User: The target is the auto-transporter adhesin head GIN domain-containing protein from Flavobacterium, and the binder is a minibinder.
Target sequence: MDTSNLKNKTIFLFILILMGCKREYTCKEYVLSYNYTSLQIERINENEIKNLRFFVKRNDSIINKGHLEVIEKLSKNRTLVKFKFFKVDTIYKTDTIYLNLKNASHYITGTEEVCVETTVGAPFIKVYKIDGVEFTEGEGFLKN
Starting binder: GPVFFYGRVQKILIYKLNGKIILAVDVDKSTYEDVLKQVKKYIKDPKDAKEFLKRYKEIKAKL

In silico complex, binder last:
């Protein structure tokens, strides 16, 4: 048996093992704007949603703005929406997103992706705070 | 106490305990066999494990 061929297979196997090792998921203190979170809004219709604008402050400067896109009307009183930013950019954990509804104002901070070792098929989970209260993506709920 | 949450956009079923995410599963892309292994490993309360798997199956069947 050719010993050179055996050494090559052994080296190749080590490379595959190293490449196939599960890497610990990286926690990111940011989320990219085109892949931002969704949330629910109470007592709002599609026309009101179309007219809403949010803005993003960083160090007291407005650095981005956007609108909301309806994903799904979940019930009579709840609508699931997605953030659509005007600029493709990074949303950092320390940024503040301001959203002014007809009857209430809210601010979102602490946007990040957390790494959960136990995740199956979903390595990065988006979390954020609405008015200082922590939520997981899609869990957030805005009163209006 | 335990919290079970399903994110409809990402299709992720999440089990939280005392504010901490213990297990998160992409229901659409996962299999029951793999999820069962993770539930057995990480969800210590048998009642919570049963509830998680019940919700997983219900959601999976609707996808």
The structures and the binding changes discussed here are all a computational model's output; none of them was observed in an experiment.
I'm thinking about V25R for the binder. Val25 sits on strand 3 and packs against the target's Val120. Worth it?

Model: Probably not; binding is predicted to fall, so the starting design remains the incumbent. The model finds no pose for Arg25 that it trusts. A likely reason is that a long, charged side chain is a poor replacement for a nonpolar one that was resting on a valine.

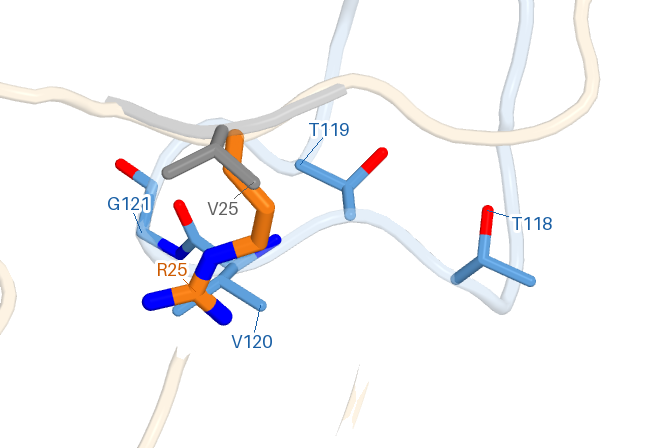
V25R on the earlier design's pose, with the old side chain in gray, the new one in orange and the target's Thr118, Thr119, Val120 and Gly121 in blue. Each close-up shows one of several predicted models, with close polar atoms joined by dashes; the text counts only contacts that most of the models share.

User: After the K16E mutation, would predicted binding to the target go down? Lys16, on strand 2, forms a salt bridge with the target's Glu139.

Model: Yes, it goes down in the model, and the mutation is dropped. Glu16 has no reliably placed contacts. The charge reversal probably matters: a lysine can pair with the target's Glu139, while a glutamate would be repelled by it.

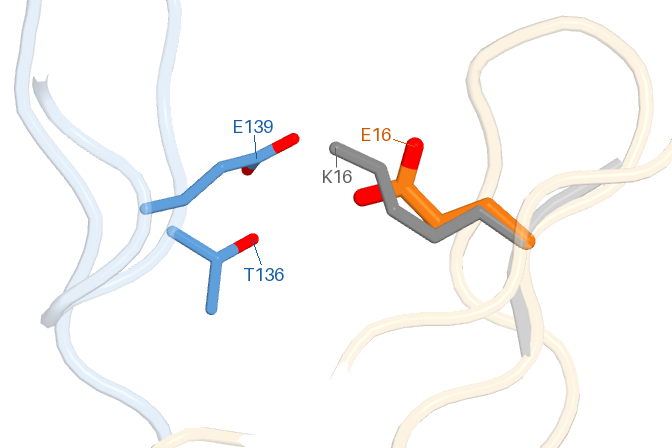
K16E on the earlier design's pose, near the target's Thr136 and Glu139.

User: If you tried G7D + I12H in the binder, what outcome for binding would you anticipate? Gly7, on strand 1, has no steady contact with the target. Ile12, on strand 2, packs on the target's Ala122 and Ile125.

Model: An improvement is predicted, and this double mutant becomes the incumbent. Asp7 hydrogen-bonds to the backbone of the target's Gly138, although it also lies close to Glu137, a like charge. His12 keeps its contact with Ile125 and adds a hydrogen bond to Glu137. The new polar contacts may explain the gain, but the mutations came together, so neither can be given the credit.

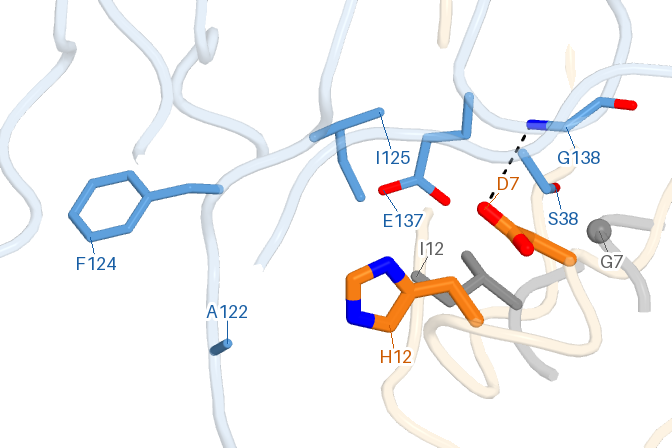
G7D and I12H, with the target's Ser38, Ala122, Phe124, Ile125, Glu137 and Gly138.

User: Thinking about A24S. Ala24 is on strand 3, with its small side chain against the target's Ile125. Worth it?

Model: Probably not; a large drop in binding is predicted, and Ala24 stays. The model can't place Ser24 with confidence. Serine is only slightly bigger than alanine but polar, which may suit a nonpolar neighbour less well. That seems a thin explanation for so large a drop.

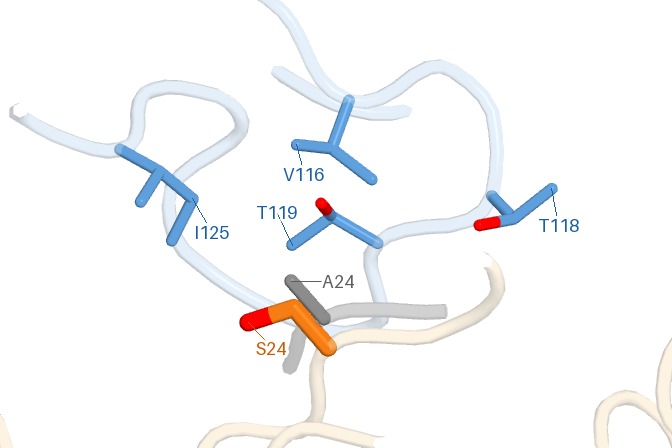
A24S, with the target's Val116, Thr118, Thr119 and Ile125.

User: After V35S, is binding expected to go down? Val35 is on the helix and makes no steady contact with the target.

Model: Yes, it is predicted to go down, so Val35 is kept. Ser35 comes only marginally near the target's Thr119, and elsewhere His12 loses its packing on the target's Glu137. Perhaps the smaller, polar serine gives up useful nonpolar surface, though the contacts show this only indirectly.

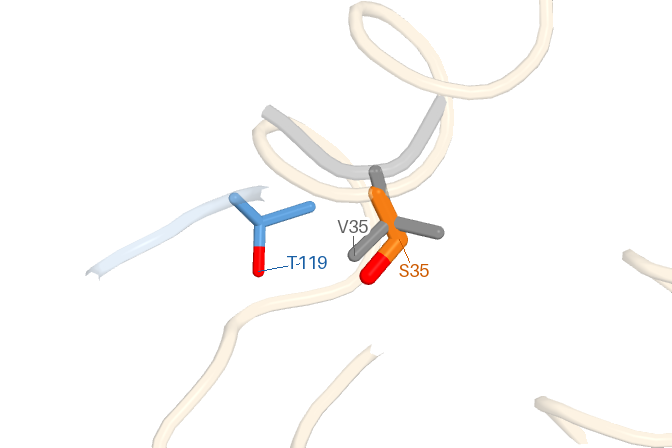
V35S, with the target's Thr119.

User: What would you anticipate from V9K + Y42K? Val9, in a loop, packs on the target's Ser38. Tyr42, on the helix, makes only marginal contact with the target's Glu117.

Model: A steep decline, according to the model, and neither mutation is carried forward. Neither lysine has a trustworthy position. Lys9 would replace a nonpolar contact with a charged chain, while Lys42 might have been expected to like a nearby glutamate. Since the two were changed together, the fault can't be assigned to either.

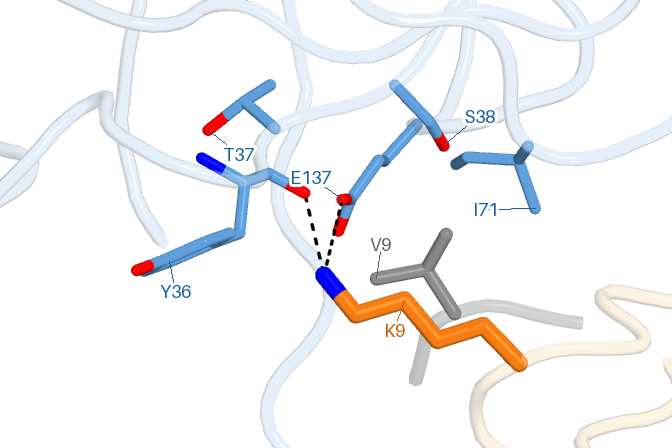
V9K, with the target's Tyr36, Thr37, Ser38, Ile71 and Glu137.

User: Thinking about A24E, at the strand 3 position where alanine packs on the target's Ile125. Worth it?

Model: Probably not; binding is predicted to fall sharply, and the incumbent is unchanged. No dependable pose emerges for Glu24. A large, charged side chain is a poor match for Ile125, but the much smaller serine also did badly here, so bulk can't be the whole story.

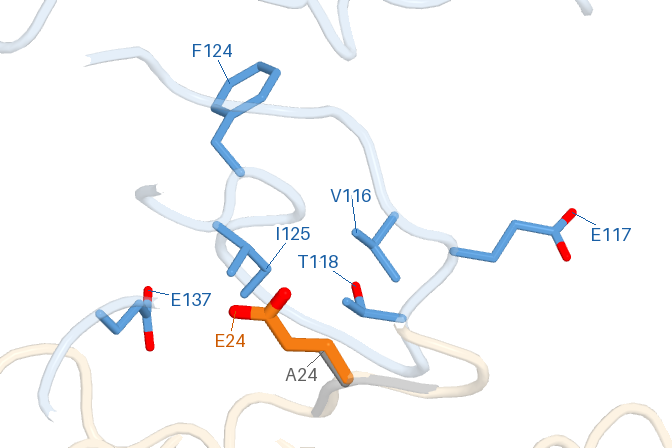
A24E on the earlier design's pose, with the target's Val116, Glu117, Thr118, Phe124, Ile125 and Glu137.

User: Would D7Y take predicted binding down? Asp7, on strand 1, hydrogen-bonds to the backbone of the target's Gly138 and packs on Glu137 despite the like charge.

Model: Yes, a long way down, so Asp7 stays. The model is unsure where Tyr7 goes. Removing the like charge near Glu137 evidently doesn't compensate; a bulky aromatic ring probably can't stand in for the compact, charged aspartate.

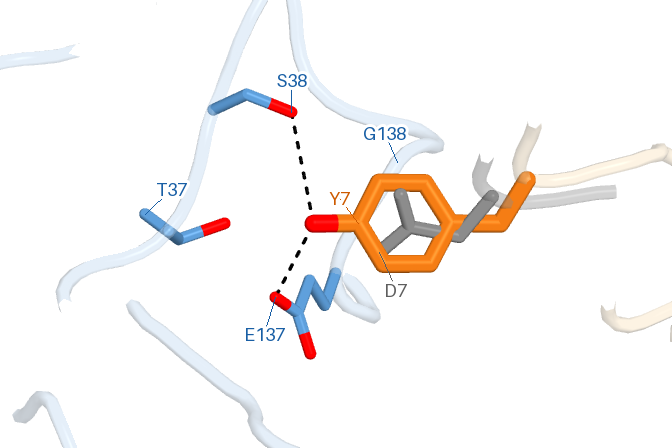
D7Y, with the target's Thr37, Ser38, Glu137 and Gly138.

User: If you tried Q10K, what would you anticipate? Gln10, in a loop, hydrogen-bonds to the target's Lys126.

Model: A decline in predicted binding; Gln10 is retained. Lys10 does form a salt bridge with the target's Glu137, but it sits near Lys126, another positive charge, and His12 loses its own contacts with Glu137. Repulsion from Lys126 probably offsets the new pairing.

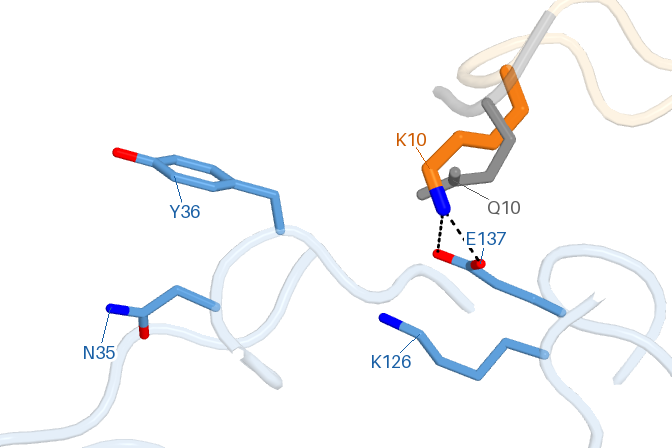
Q10K, with the target's Asn35, Tyr36, Lys126 and Glu137.

User: Thinking about F5T. Phe5 is on strand 1, where its ring packs on the target's Thr136 and Glu139. Worth it?

Model: Probably, yes. A gain in binding is predicted, and the F5T mutant becomes the incumbent. Thr5 packs on the target's Gly138 and Glu139. A small, partly polar side chain may simply suit these neighbours better than a large aromatic one.

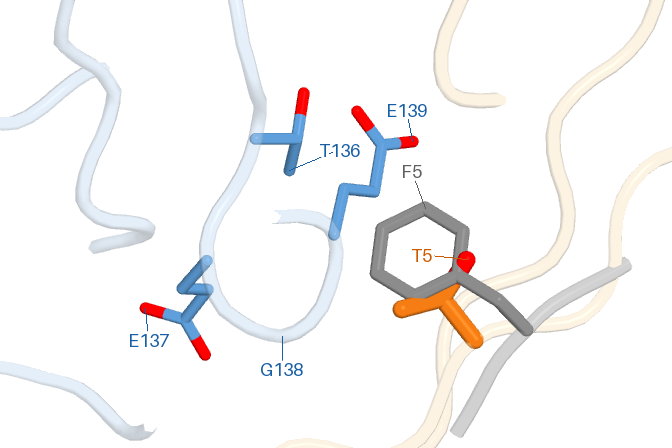
F5T, with the target's Thr136, Glu137, Gly138 and Glu139.

User: After I14K, does predicted binding go down? Ile14, on strand 2, packs on the target's Ile125 and Glu137.

Model: Yes, by a wide margin, and Ile14 stays. Lys14 packs on the target's Thr136 and hydrogen-bonds to the backbone of Glu137, and Thr5 gains a hydrogen bond to Glu139. These additions don't rescue the mutant, perhaps because the nonpolar contact with Ile125 is gone.

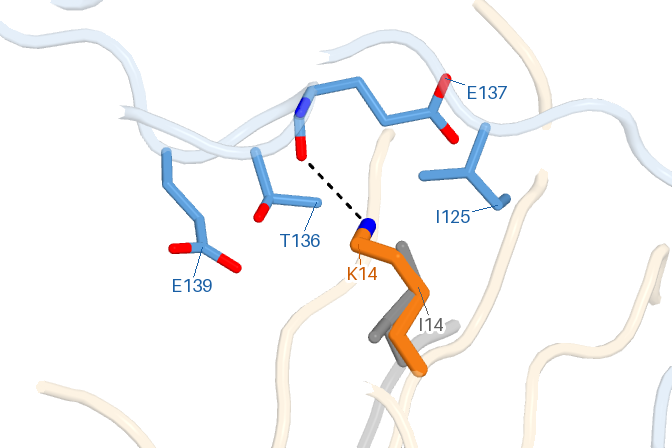
I14K, with the target's Ile125, Thr136, Glu137 and Glu139.

User: What would you anticipate from A24S now that the incumbent carries Thr5? Ala24 pairs backbone to backbone with the target's Val120 and packs on Ile125.

Model: An improvement this time, by the model's estimate, and Ser24 is carried forward. It keeps the Ile125 contact, and its side chain hydrogen-bonds to the target's Thr119 and to the backbone of Ala122. Those bonds plausibly account for the gain. The only difference from the earlier background is F5T, so the value of Ser24 appears to depend on context; the contacts don't show how.

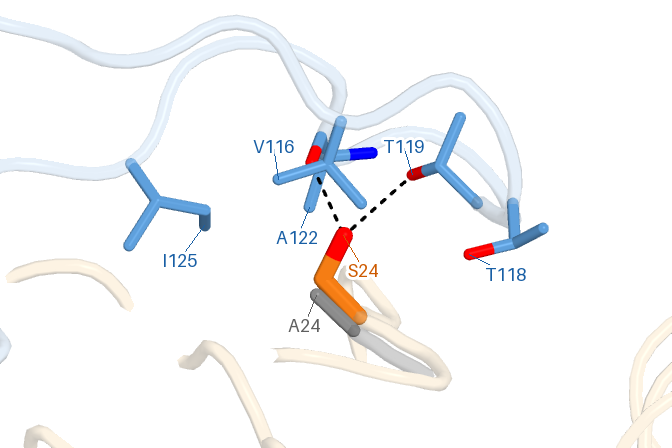
A24S, with the target's Val116, Thr118, Thr119, Ala122 and Ile125.

User: Thinking about D7E. Asp7 now hydrogen-bonds to the target's Thr37 and Ser38 and to the backbone of Ser38 and Gly138. Worth it?

Model: Probably not; binding is predicted to fall, and Asp7 remains. Glu7 has the same charge and keeps the bonds to Thr37 and Ser38, but loses the one to the backbone of Gly138. The longer side chain probably fits this spot less well.

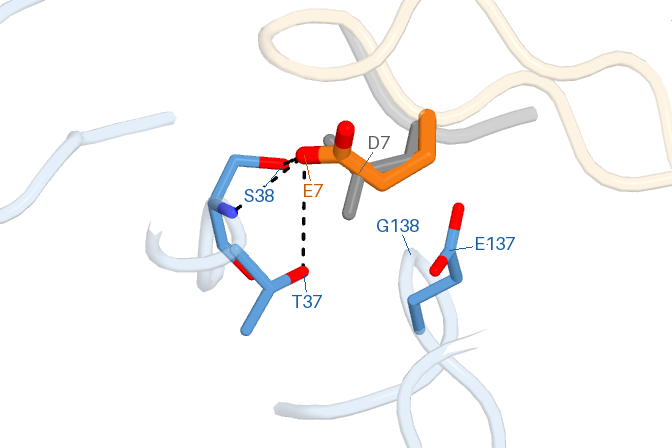
D7E, with the target's Thr37, Ser38, Glu137 and Gly138.

User: And after D7T, at the same position with the same contacts to lose, is binding expected to go down?

Model: Yes, and heavily, so the incumbent holds. Thr7 only packs on the target's Glu137; all of Asp7's hydrogen bonds are gone, and Val9 loses its packing on Asn35, Thr37 and Ser38. Threonine is about the right size but has no charge, which probably weakens its hold on this polar patch.

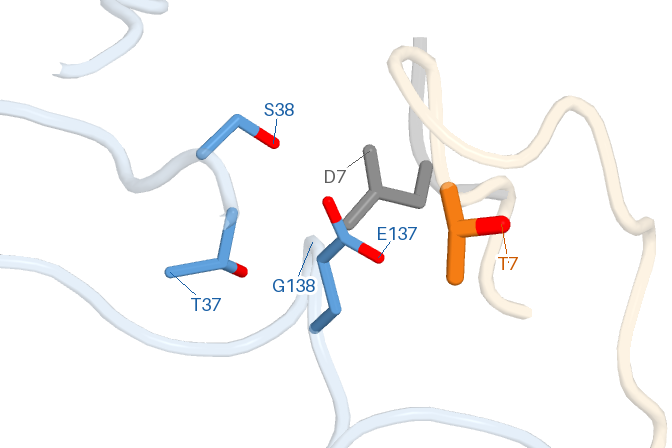
D7T, with the target's Thr37, Ser38, Glu137 and Gly138.

User: If you tried I21L, what would you anticipate? Ile21, on strand 3, packs on the target's Glu24, Val116 and Ile125.

Model: A large predicted decline; Ile21 stays. Leu21 packs only on Val116, and Ser24 loses its bond to the backbone of Ala122. Leucine is just as nonpolar, so its different shape is the likelier problem.

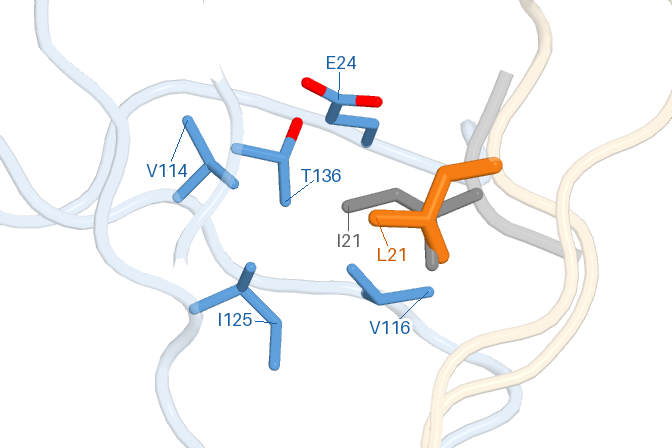
I21L, with the target's Glu24, Val114, Val116, Ile125 and Thr136.

User: Thinking about Y42D. Tyr42, on the helix, packs on the target's Thr118. Worth it?

Model: Probably, yes. Stronger binding is predicted, and Asp42 joins the incumbent. It still packs on Thr118 and makes no new contact, so the contacts don't explain the gain.

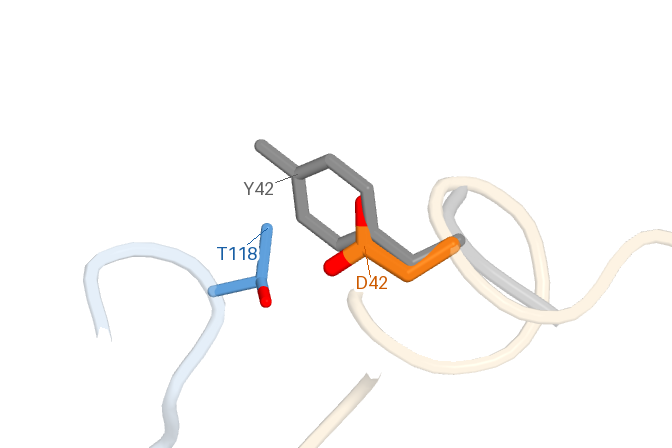
Y42D, with the target's Thr118.

User: After I22E, does predicted binding go down? Ile22, on strand 3, uses its backbone to hydrogen-bond to the target's Thr118.

Model: No, it stays about level, and the mutation isn't carried forward. Glu22 keeps the backbone bond and adds a salt bridge with the target's Arg23. Perhaps that pairing only makes up for what the isoleucine contributed.

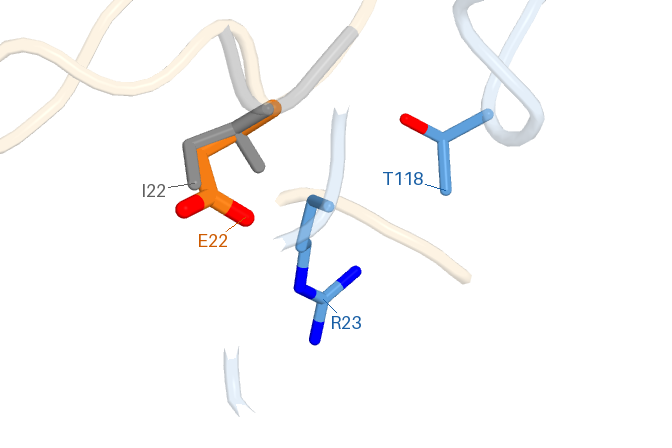
I22E, with the target's Arg23 and Thr118.

User: What would you anticipate from I21V, where isoleucine packs on the target's Val116 and Ile125?

Model: A decline in predicted binding, so Ile21 is kept. Val21 touches the same two residues, but it is smaller and probably fills the space less completely.

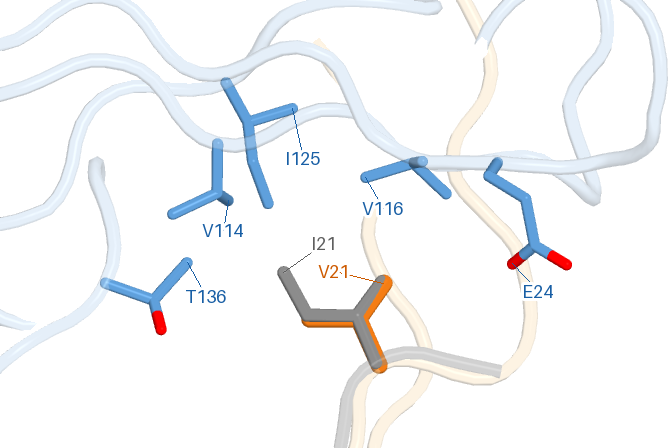
I21V, with the target's Glu24, Val114, Val116, Ile125 and Thr136.

User: So which design is the best overall?

Model: The incumbent after Y42D, which carries F5T + G7D + I12H + A24S + Y42D. Its binding is predicted to be far better than the starting design's.
Final binder: GPVFTYDRVQKHLIYKLNGKIILSVDVDKSTYEDVLKQVKKDIKDPKDAKEFLKRYKEIKAKL

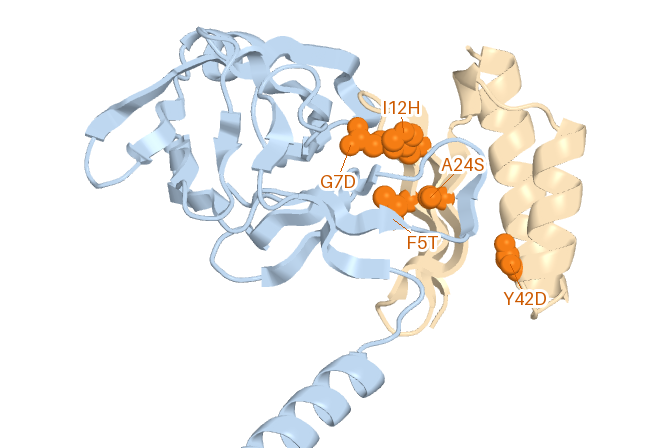
The whole final complex, with the target in pale blue, the binder in pale orange and the side chains that differ from the start as orange spheres.

User: What does this target want from a binder?

Model: The predictions favor a nonpolar core with selective polar contacts around it. In the core, Ile14 and Ile21 pack near the target's Ile125. Lysine is disfavored at 14, and even leucine or valine at 21. Val25 should not become arginine, and Val35 is preferred to serine.

Around the target's Thr37, Ser38 and Gly138, position 7 favors a short, negatively charged side chain: glutamate, threonine and tyrosine all do worse than aspartate. His12 offers a hydrogen bond to Glu137, but it arrived together with Asp7, so its own share is unknown. Position 5 favors small threonine over phenylalanine.

Charge needs matching residue by residue. Lys16 suits the target's Glu139, and a negative charge there is disfavored. Gln10 is preferred to lysine, which lands near the target's Lys126. Arg8 pairs with the target's Glu72, though no substitution tests it.

Position 24 needs a small side chain, and serine is favored only once Thr5 is present. Position 22 tolerates glutamate without gain. Asp42 is favored over tyrosine for reasons the contacts don't reveal, and lysines at 9 and 42 together are best avoided.